# Designing a minibinder for SH3 domain-binding glutamic acid-rich-like protein 1

Target sequence: MGPSLPSHPGHAPFSGRLRPLLAPSHAHPPQSLHQPPRMGIKVYIASSSCSTAMKKQQQDVLGFLEANKIEFEEIDIAANEENRKWMRENVPKESRPATGNPLPPRIFNDSRYLGDYEAFFEARENNAVYAFLGLTAPPGSKEAEALAKQQA

Starting binder sequence: SERRRRRILRWLERRIRFLKRLINPVIQFLLRFQRQYPNAQQNPIYQRYQRFLQALLQIKVRYKRRYRRLA

The two are predicted to dock like this:
């Protein structure tokens, strides 16, 4: 998986800098001087024609983001056919229902699919919502505390 | 059939616990990566591990759904 217990032979076989190890020079952001472009959390929801369970799930997601002051954009599929089509096309096939169309809530960071309500709930149960969202856990959060304990 | 059902439920419980143990290090890696690299989300290594996290969470959800159906 990731590295768990790397056992290295003792010291590096190289010393000094090597030209072939230099990464490509694409890391320079020429147009951004102060901050990188924002990657935005988007939550696809249905404001109408949804079950009571779906309403509760949407509220649980949105309420958590609001309570933790996480910036996000709410995208309503009931109000806009283009939003509905985009969501359906951008949920990965393995995350789609066996029949019918995927239902909200669906969470994206920009165009990258993050998960549905149950994945969000699981991330929250694991103190991992920030990692799940691709965000840095703020100091004092449960995630930051769990990370500090693991490094100790 | 009750014996078989309980066996399946225990198997699911073990799978869910295993996934939790696997998910936690992936989360820790992603969080550390973000602190070290200002454009982490654009990095292919980060993206691969985040997709892996998403997949692990979805698998855990499928096992939990199956557990609820049998329980």
């Amino acid at each position: 998986m990731g590295p768990s217990l790397p056992s290295h032979p003792g010291h590096a076989p190289f010393s000094g800098r090597l030209r072939p190890l230099l990464a490509p020079s694409h890391a320079h952001p020429p147009q951004s001087l102060h901050q990188p472009p924002r990657m935005g959390i988007k939550v696809y929801i249905a404001s109408s024609s949804c079950s009571t369970a779906m309403k509760k799930q949407q509220q649980d997601v949105l309420g958590f983001l609001e309570a933790n002051k996480i910036e996000f954009e709410e995208i309503d599929i009931a109000a806009n056919e283009e939003n509905r089509k985009w969501m359906r096309e951008n949920v990965p096939k393995e995350s789609r229902p066996a029949t019918g169309n995927p239902l909200p809530p669906r969470i994206f960071n920009d165009s990258r699919y993050l998960g549905d309500y149950e994945a969000f709930f699981e991330a929250r149960e694991n103190n991992a919502v920030y990692a799940f969202l691709g965000l840095t856990a703020p100091p004092g959060s449960k995630e930051a505390e769990a990370l500090a304990k693991q490094q100790a | 059939s009750e014996r078989r059902r309980r066996r399946i439920l225990r198997w699911l419980e073990r799978r869910i616990r295993f996934l939790k143990r696997l998910i936690n290090p992936v989360i820790q890696f992603l969080l550390r990566f973000q602190r070290q690299y200002p454009n982490a989300q654009q990095n292919p290594i980060y993206q691969r591990y985040q997709r892996f996290l998403q997949a692990l969470l979805q698998i855990k959800v499928r096992y939990k759904r199956r557990y609820r159906r049998l329980a």

All structures and outcomes here are model predictions, and none comes from an experiment.

## Val26Ala and Leu57Ile

What happens when Val26 in the binder's first helix shrinks to alanine and Leu57 in its second becomes isoleucine? The starting binder cannot be placed reliably on the target, so neither has known contacts.

Predicted affinity rises, and this design becomes the reference, the best so far and the base for further mutations. Ile57 rests against the target's Ala119, Glu122, Ala123 and Phe132, while Ala26 makes no consistent contact. A branched hydrophobic side chain plausibly suits this largely nonpolar patch, though either mutation could be responsible.

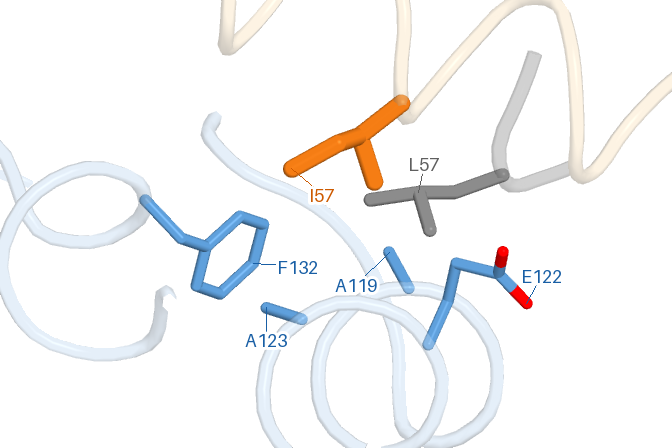
Leu57Ile beside target Ala119, Glu122, Ala123 and Phe132, with the old side chain gray, the new one orange and target residues blue. Each close-up shows one of several predicted models, with close polar atoms joined by dashes; the text goes by what most predictions agree on, which may be fewer bonds.

## Asn24Gln

Does it matter if Asn24, which only grazes the target's Asn126 from the first helix, grows by one carbon?

The design scores above the reference and replaces it. The binder shifts, and Gln24 hydrogen-bonds to Asn126, probably because the longer side chain brings its amide within reach.

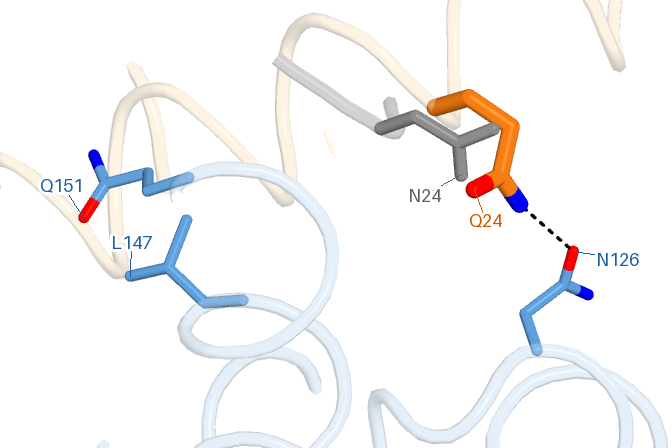
Asn24Gln with target Asn126, Leu147 and Gln151.

## Gln58Phe and Arg65Leu

In the second helix, Gln58 hydrogen-bonds to the target backbone at Tyr113 and Leu114, and Arg65 forms salt bridges with the target's Asp116 and Glu118. How does the binder fare with both made hydrophobic?

Predicted affinity falls steeply, so the reference stays. The model no longer finds a reliable binding position. Neither new side chain can hydrogen-bond or pair with an acid, a likely cause, although their shares cannot be separated.

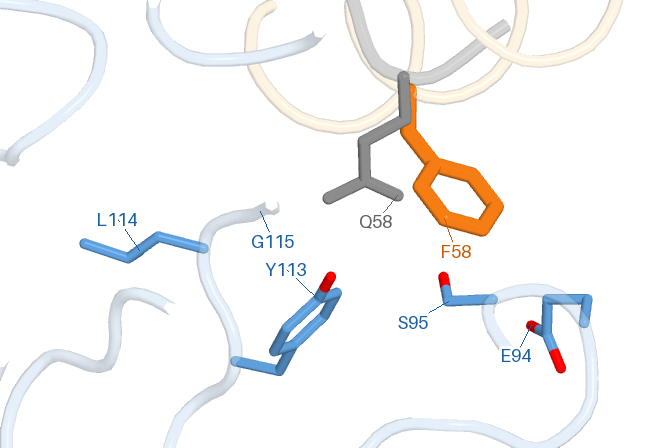
Gln58Phe with target Glu94, Ser95, Tyr113, Leu114 and Gly115.

## Arg62Val and Arg68Ser

Further along that helix, Arg62 lies against the target's Glu94 and Arg68 forms a salt bridge with its Glu118. What follows from exchanging them for valine and serine?

This design is far inferior by the score and is dropped. Its placement on the target is uncertain. Removing two long, positive side chains presumably weakens the attraction to this acidic surface.

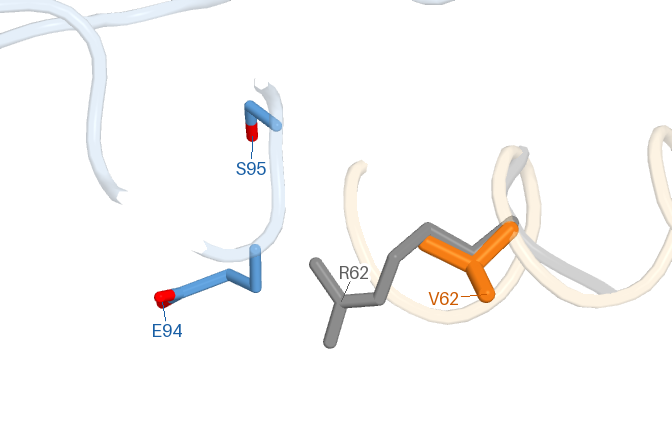
Arg62Val, laid onto the earlier design's pose, with target Glu94 and Ser95.

## Arg51Asp

Arg51, in the second helix, touches the target's Arg112, putting two positive charges together. What does reversing the binder's charge do?

The mutation is expected to hurt and is not kept. Asp51 does form a salt bridge with Arg112, but the binder also shifts. The contacts do not explain the loss, and an attractive new charge pair evidently guarantees nothing.

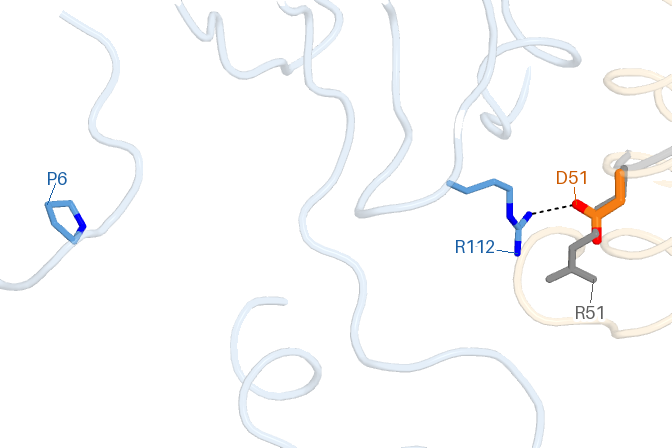
Arg51Asp with target Pro6 and Arg112.

## Arg32Gln and Tyr46Leu

Arg32 in the first helix brushes the target's Leu147 and Gln151, and Tyr46 in the second brushes its Leu135 and Thr136. What comes of glutamine and leucine here?

The design scores below the reference, which stands. Gln32 settles against Leu147 and Gln151, but Leu46 has no lasting contact. The binder moves, and its Gln41 loses a hydrogen bond to the backbone of target Gly134. Those losses may outweigh the added packing.

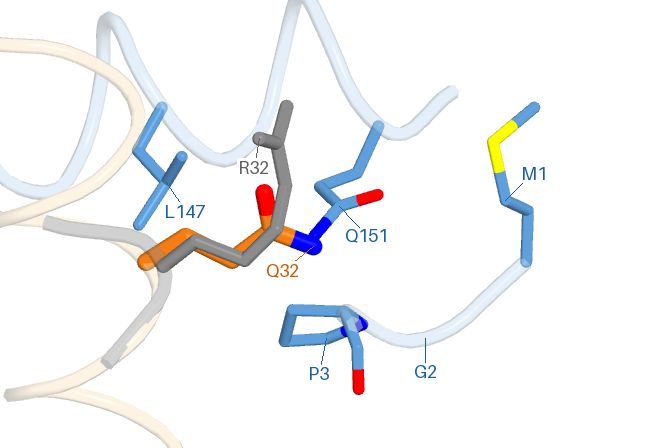
Arg32Gln, with the old binder laid onto the new pose, near target Met1, Gly2, Pro3, Leu147 and Gln151.

## Val61Leu

Val61, in the second helix, sits against the target's Glu118 and Ala119. How does the slightly larger leucine compare?

Predicted affinity falls sharply, and valine stays. The variant has no dependable position on the target. Since this is the only mutation, the likely reading is that the helix lies too close here to accommodate leucine.

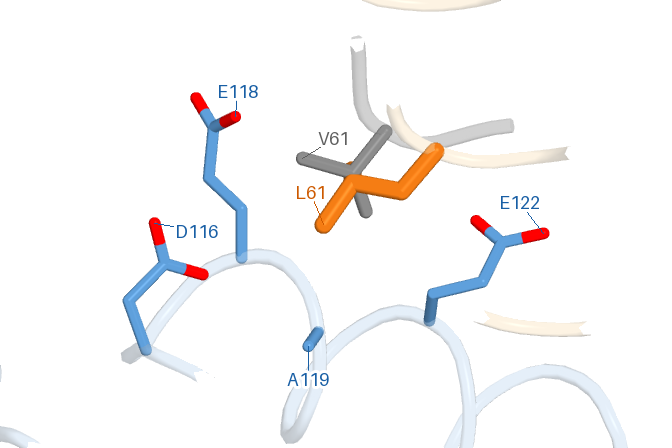
Val61Leu with target Asp116, Glu118, Ala119 and Glu122.

## Ile27Val and Leu53Met

Ile27 in the first helix touches the target's Ala128, and Leu53 in the second touches its Ala131. What if they become valine and methionine?

The design is superior by the score and becomes the reference. Both contacts persist as the binder shifts. Its Ile23, Arg32 and Tyr46 now meet target Asn126, Leu147 and Thr136, respectively, while its Gln41 loses a hydrogen bond to Thr136 and its Gln54 leaves Leu114. The benefit may lie in this overall reseating.

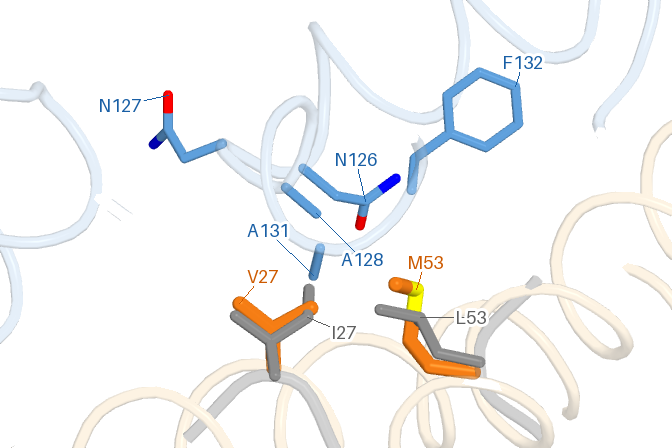
Ile27Val and Leu53Met with target Asn126, Asn127, Ala128, Ala131 and Phe132.

## Gln28Arg and Gln41Met

Gln28, in the first helix, hydrogen-bonds to the target's Gln150. Gln41, in the binder's loop, bonds to the backbone of target Gly134 and touches Leu135 and Thr136. How do arginine and methionine perform in their places?

They score far below the reference and are discarded. Arg28 only skims Leu147 and Gln150, and Met41 lies against target Asn109 and Gly134. Both hydrogen bonds vanish, as does one from binder Gln34 to the backbone of target Ala137. The loss of these polar anchors probably explains the drop.

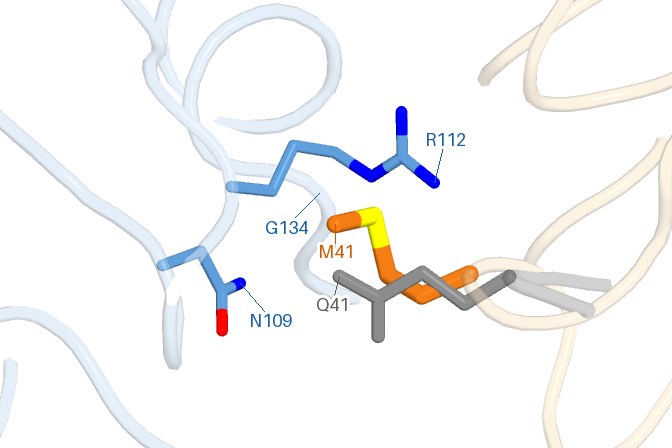
Gln41Met, with the old binder laid onto the new pose, near target Asn109, Arg112 and Gly134.

## Leu31Tyr and Arg32Tyr

In the first helix, Leu31 contacts the target's Glu143 and Leu147, and Arg32 also contacts Leu147. What is the effect of two tyrosines?

Predicted affinity falls, leaving the reference unchanged. Tyr31 adds a hydrogen bond to the backbone of target Asn127 and reaches Ala131 and Ala137, while Tyr32 scarcely meets Gln151. Binder residues Gln34, Tyr46 and Gln50 all lose packing, suggesting that the bulky rings make contacts at other residues' expense.

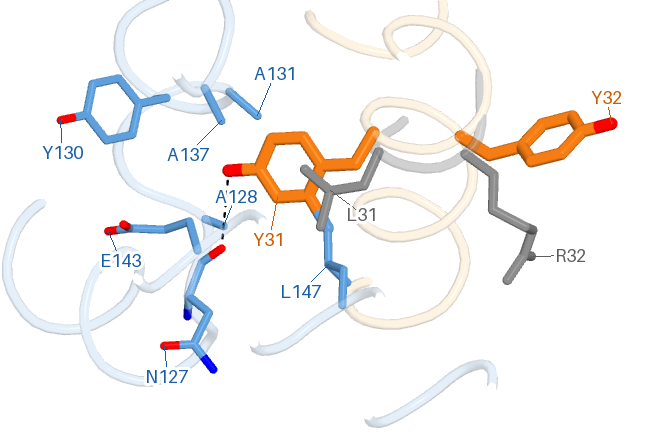
Leu31Tyr and Arg32Tyr with target Asn127, Ala128, Tyr130, Ala131, Ala137, Glu143 and Leu147.

## Gln54Arg and Gln58Asn

Gln54, in the second helix, hydrogen-bonds to the target's Arg112 and to the backbone of Ala131 and Phe132, also resting on Phe132. Gln58 bonds to the target backbone at Tyr113 and Leu114 and rests on Leu114. What happens with arginine at 54 and asparagine at 58?

The pair is expected to help, giving a new reference. Arg54 lies across Leu114 and Phe132 and keeps the Phe132 backbone bond, despite the like charge of nearby Arg112. Asn58 keeps the Leu114 backbone bond. Arginine's long stem may cover the hydrophobic surface well while asparagine preserves a polar anchor, but neither is tested alone.

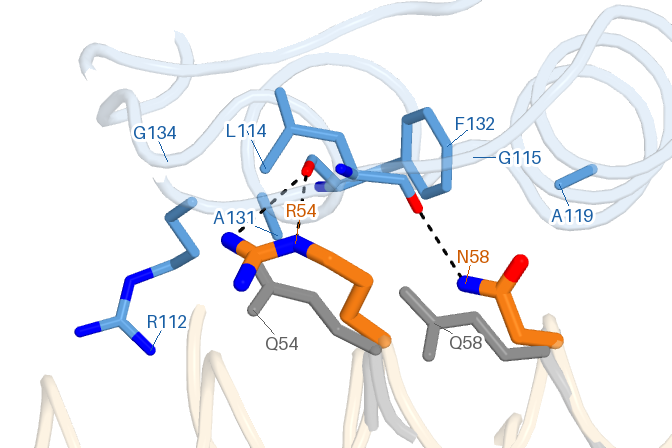
Gln54Arg and Gln58Asn with target Arg112, Leu114, Gly115, Ala119, Ala131, Phe132 and Gly134.

## Leu30Pro

Leu30, in the first helix, makes only glancing contact with the target's Ala131. What does proline do there?

It scores below the reference and is set aside. Pro30 has no regular target contact, and binder Arg35 loses its hydrogen bond to target Gln151. Proline lacks the backbone NH that a helix needs, so it probably distorts this one.

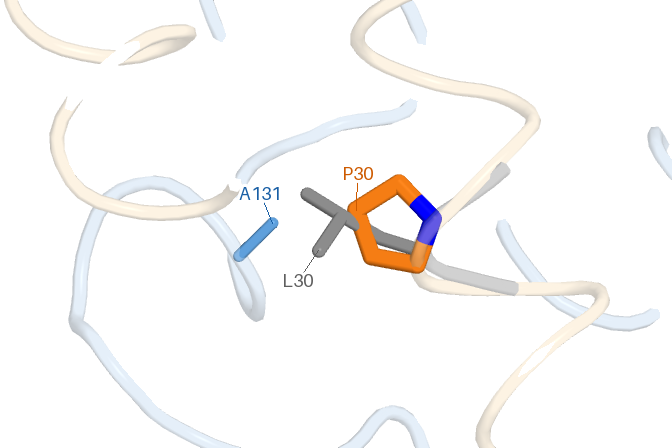
Leu30Pro with target Ala131.

## Gln41Ser and Tyr46Ser

The binder's Gln41 bonds to the backbone of target Gly134 and touches Leu135 and Thr136, and its Tyr46 also touches Thr136. What if both become serine?

The design is inferior by the score and is not retained. Ser41 just reaches Thr136, and Ser46 makes no stable contact. Binder Gln34 also lets go of target Ala137, and Ile57 of Phe132. Serine seems too short to hold this target loop.

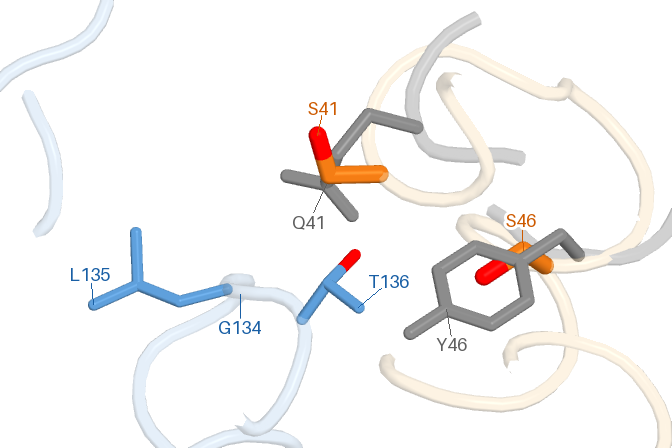
Gln41Ser and Tyr46Ser with target Gly134, Leu135 and Thr136.

## Val27Ile

Val27 rests on the target's Ala128. How does restoring isoleucine, with nothing else changed, turn out?

Predicted affinity falls, so the reference keeps valine. Ile27 touches target Asn126 as well as Ala128, and binder Gln50 gains a bond to the Ala131 backbone. However, the binder's Ile23, Arg32 and Arg35 lose contacts with Asn126, Leu147 and Gln151, respectively. Isoleucine's particular shape may nudge the first helix out of place.

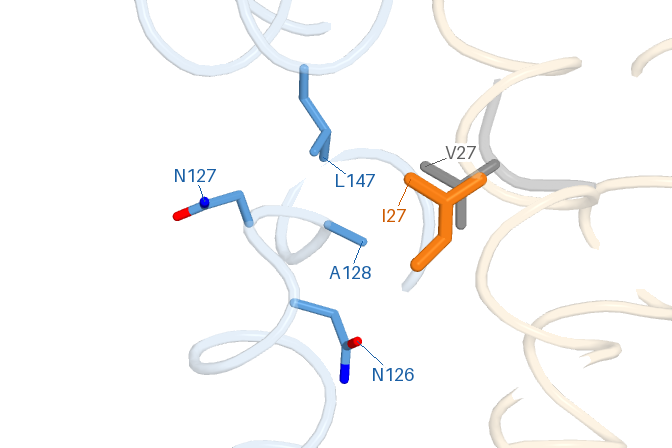
Val27Ile with target Asn126, Asn127, Ala128 and Leu147.

## Arg51Leu and Ile57Phe

Binder Arg51 adjoins the target's Arg112, and Ile57 occupies the patch formed by target Ala119, Glu122, Ala123 and Phe132. What do leucine and phenylalanine bring?

The pair is expected to hurt badly and is left behind. Leu51 still touches Arg112, without the charge repulsion. Phe57 leaves Ala119 and extends to target Asn126 and Ala128, while binder Gln41 and Tyr46 lose their packing on Thr136. The ring may be too large, but losing Arg51, unfavorable when tested with aspartate, could also contribute.

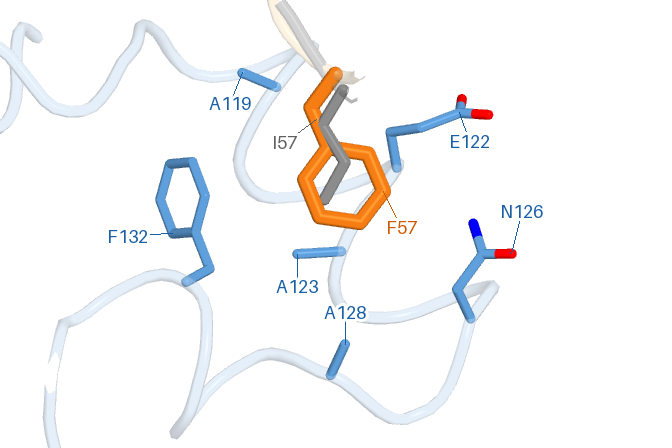
Ile57Phe with target Ala119, Glu122, Ala123, Asn126, Ala128 and Phe132.

## Leu31Ile and Arg35Tyr

In the first helix, Leu31 touches the target's Glu143 and Leu147, while Arg35 touches Leu147 and hydrogen-bonds to Gln151. How do isoleucine and tyrosine compare?

They score below the reference, which carries on. Ile31 keeps the same partners, and Tyr35 trades the Gln151 bond for one to the backbone of target Ala137. Binder Gln41 and Tyr46 no longer lie against target Thr136, which may cost more than the new bond provides.

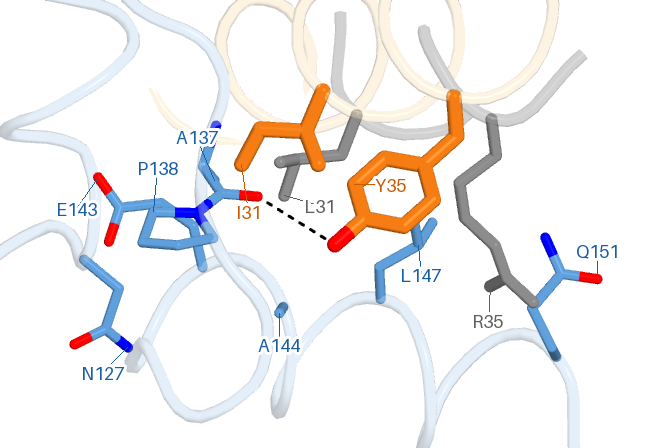
Arg35Tyr and Leu31Ile with target Asn127, Ala137, Pro138, Glu143, Ala144, Leu147 and Gln151.

## Val27Leu and Met53Leu

Binder Val27 contacts the target's Ala128, and Met53 contacts Ala128, Ala131 and Phe132. What results from leucine at both?

Predicted affinity rises, and the design takes over as reference. Leu27 spans Ala128 and target Glu143, while Leu53 only brushes Ala128 and Ala131. Binder Val61 gains contact with target Glu122, though Gln24 loses a hydrogen bond and Gln34 some packing. Leucine branches farther from the backbone than isoleucine and may fit position 27 better, but the two mutations cannot be judged separately.

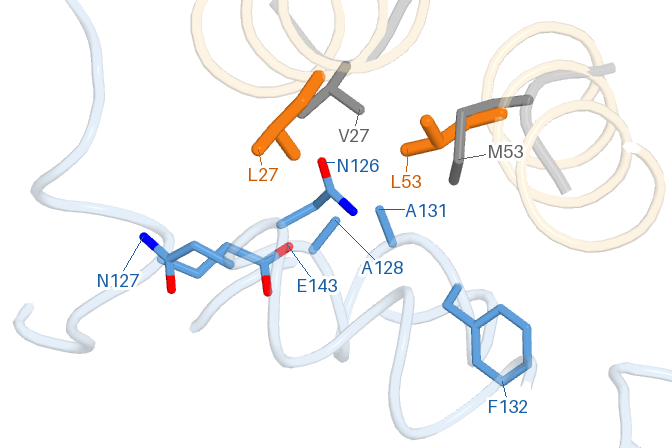
Val27Leu and Met53Leu with target Asn126, Asn127, Ala128, Ala131, Phe132 and Glu143.

## Ile23Tyr and Gln34Tyr

In the first helix, Ile23 rests on the target's Asn126 and Gln34 hydrogen-bonds to the backbone of its Ala137. What happens with tyrosine at each?

The design is inferior by the score, and the reference stays. Tyr23 hydrogen-bonds to target Glu122, and Tyr34 touches Thr136 but lacks the Ala137 bond. As the binder shifts, its Gln24 leaves the Asn126 backbone, and its Leu27 and Leu31 leave target Glu143. The new contacts apparently fail to compensate.

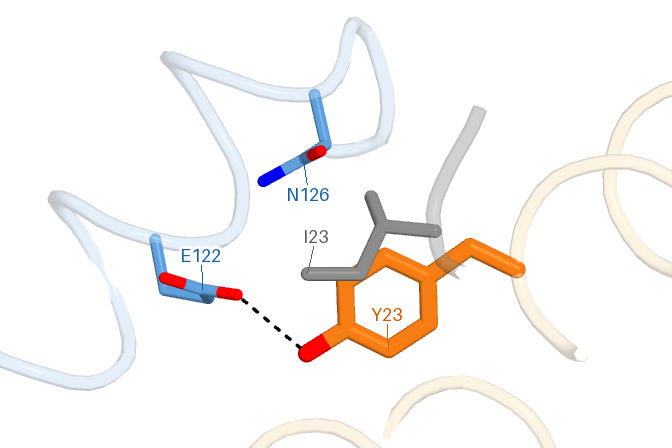
Ile23Tyr with target Glu122 and Asn126.

## The final design

The best design is the one made by Val27Leu and Met53Leu. It scores far above the start and has a confidently predicted interface. Relative to the start, it carries Asn24Gln, Val26Ala, Ile27Leu, Gln54Arg, Leu57Ile and Gln58Asn.

Final sequence: SERRRRRILRWLERRIRFLKRLIQPALQFLLRFQRQYPNAQQNPIYQRYQRFLRALINIKVRYKRRYRRLA

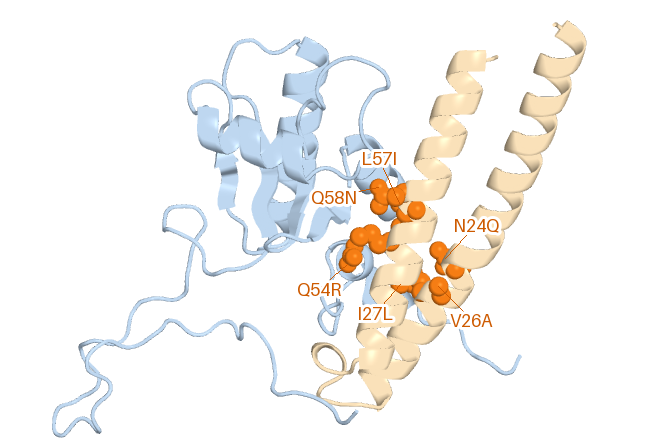
The whole final complex, with the target pale blue, the binder pale orange and side chains that differ from the start as orange spheres.

## What does this target want from a binder?

The predictions favor closely fitted aliphatic side chains: binder Ile57 on the target patch around Ala119, Ala123 and Phe132, the small Val61 against Glu118 and Ala119, and Leu27 and Leu31 along Ala128, Glu143 and Leu147.

They also favor amides that hydrogen-bond to the target backbone, with binder Gln24, Gln34, Gln41 and Asn58 reaching Asn126, Ala137, Gly134 and Leu114, respectively. Binder Arg54 adds a backbone bond and packing at target Phe132, and Tyr46 supports the contact with Thr136.

The target's acidic surface appears to suit positive side chains. Binder Lys60 and Lys64 pair with Glu122, Arg65 with Asp116 and Glu118, and Arg68 with Glu118, while Arg62 lies against Glu94.

The predictions argue against removing those arginines, enlarging position 61, placing proline in the first helix or making position 51 acidic. Designs that add aromatic rings also score lower, though always with two mutations at once. A new contact is best judged by what the rest of the interface gives up for it.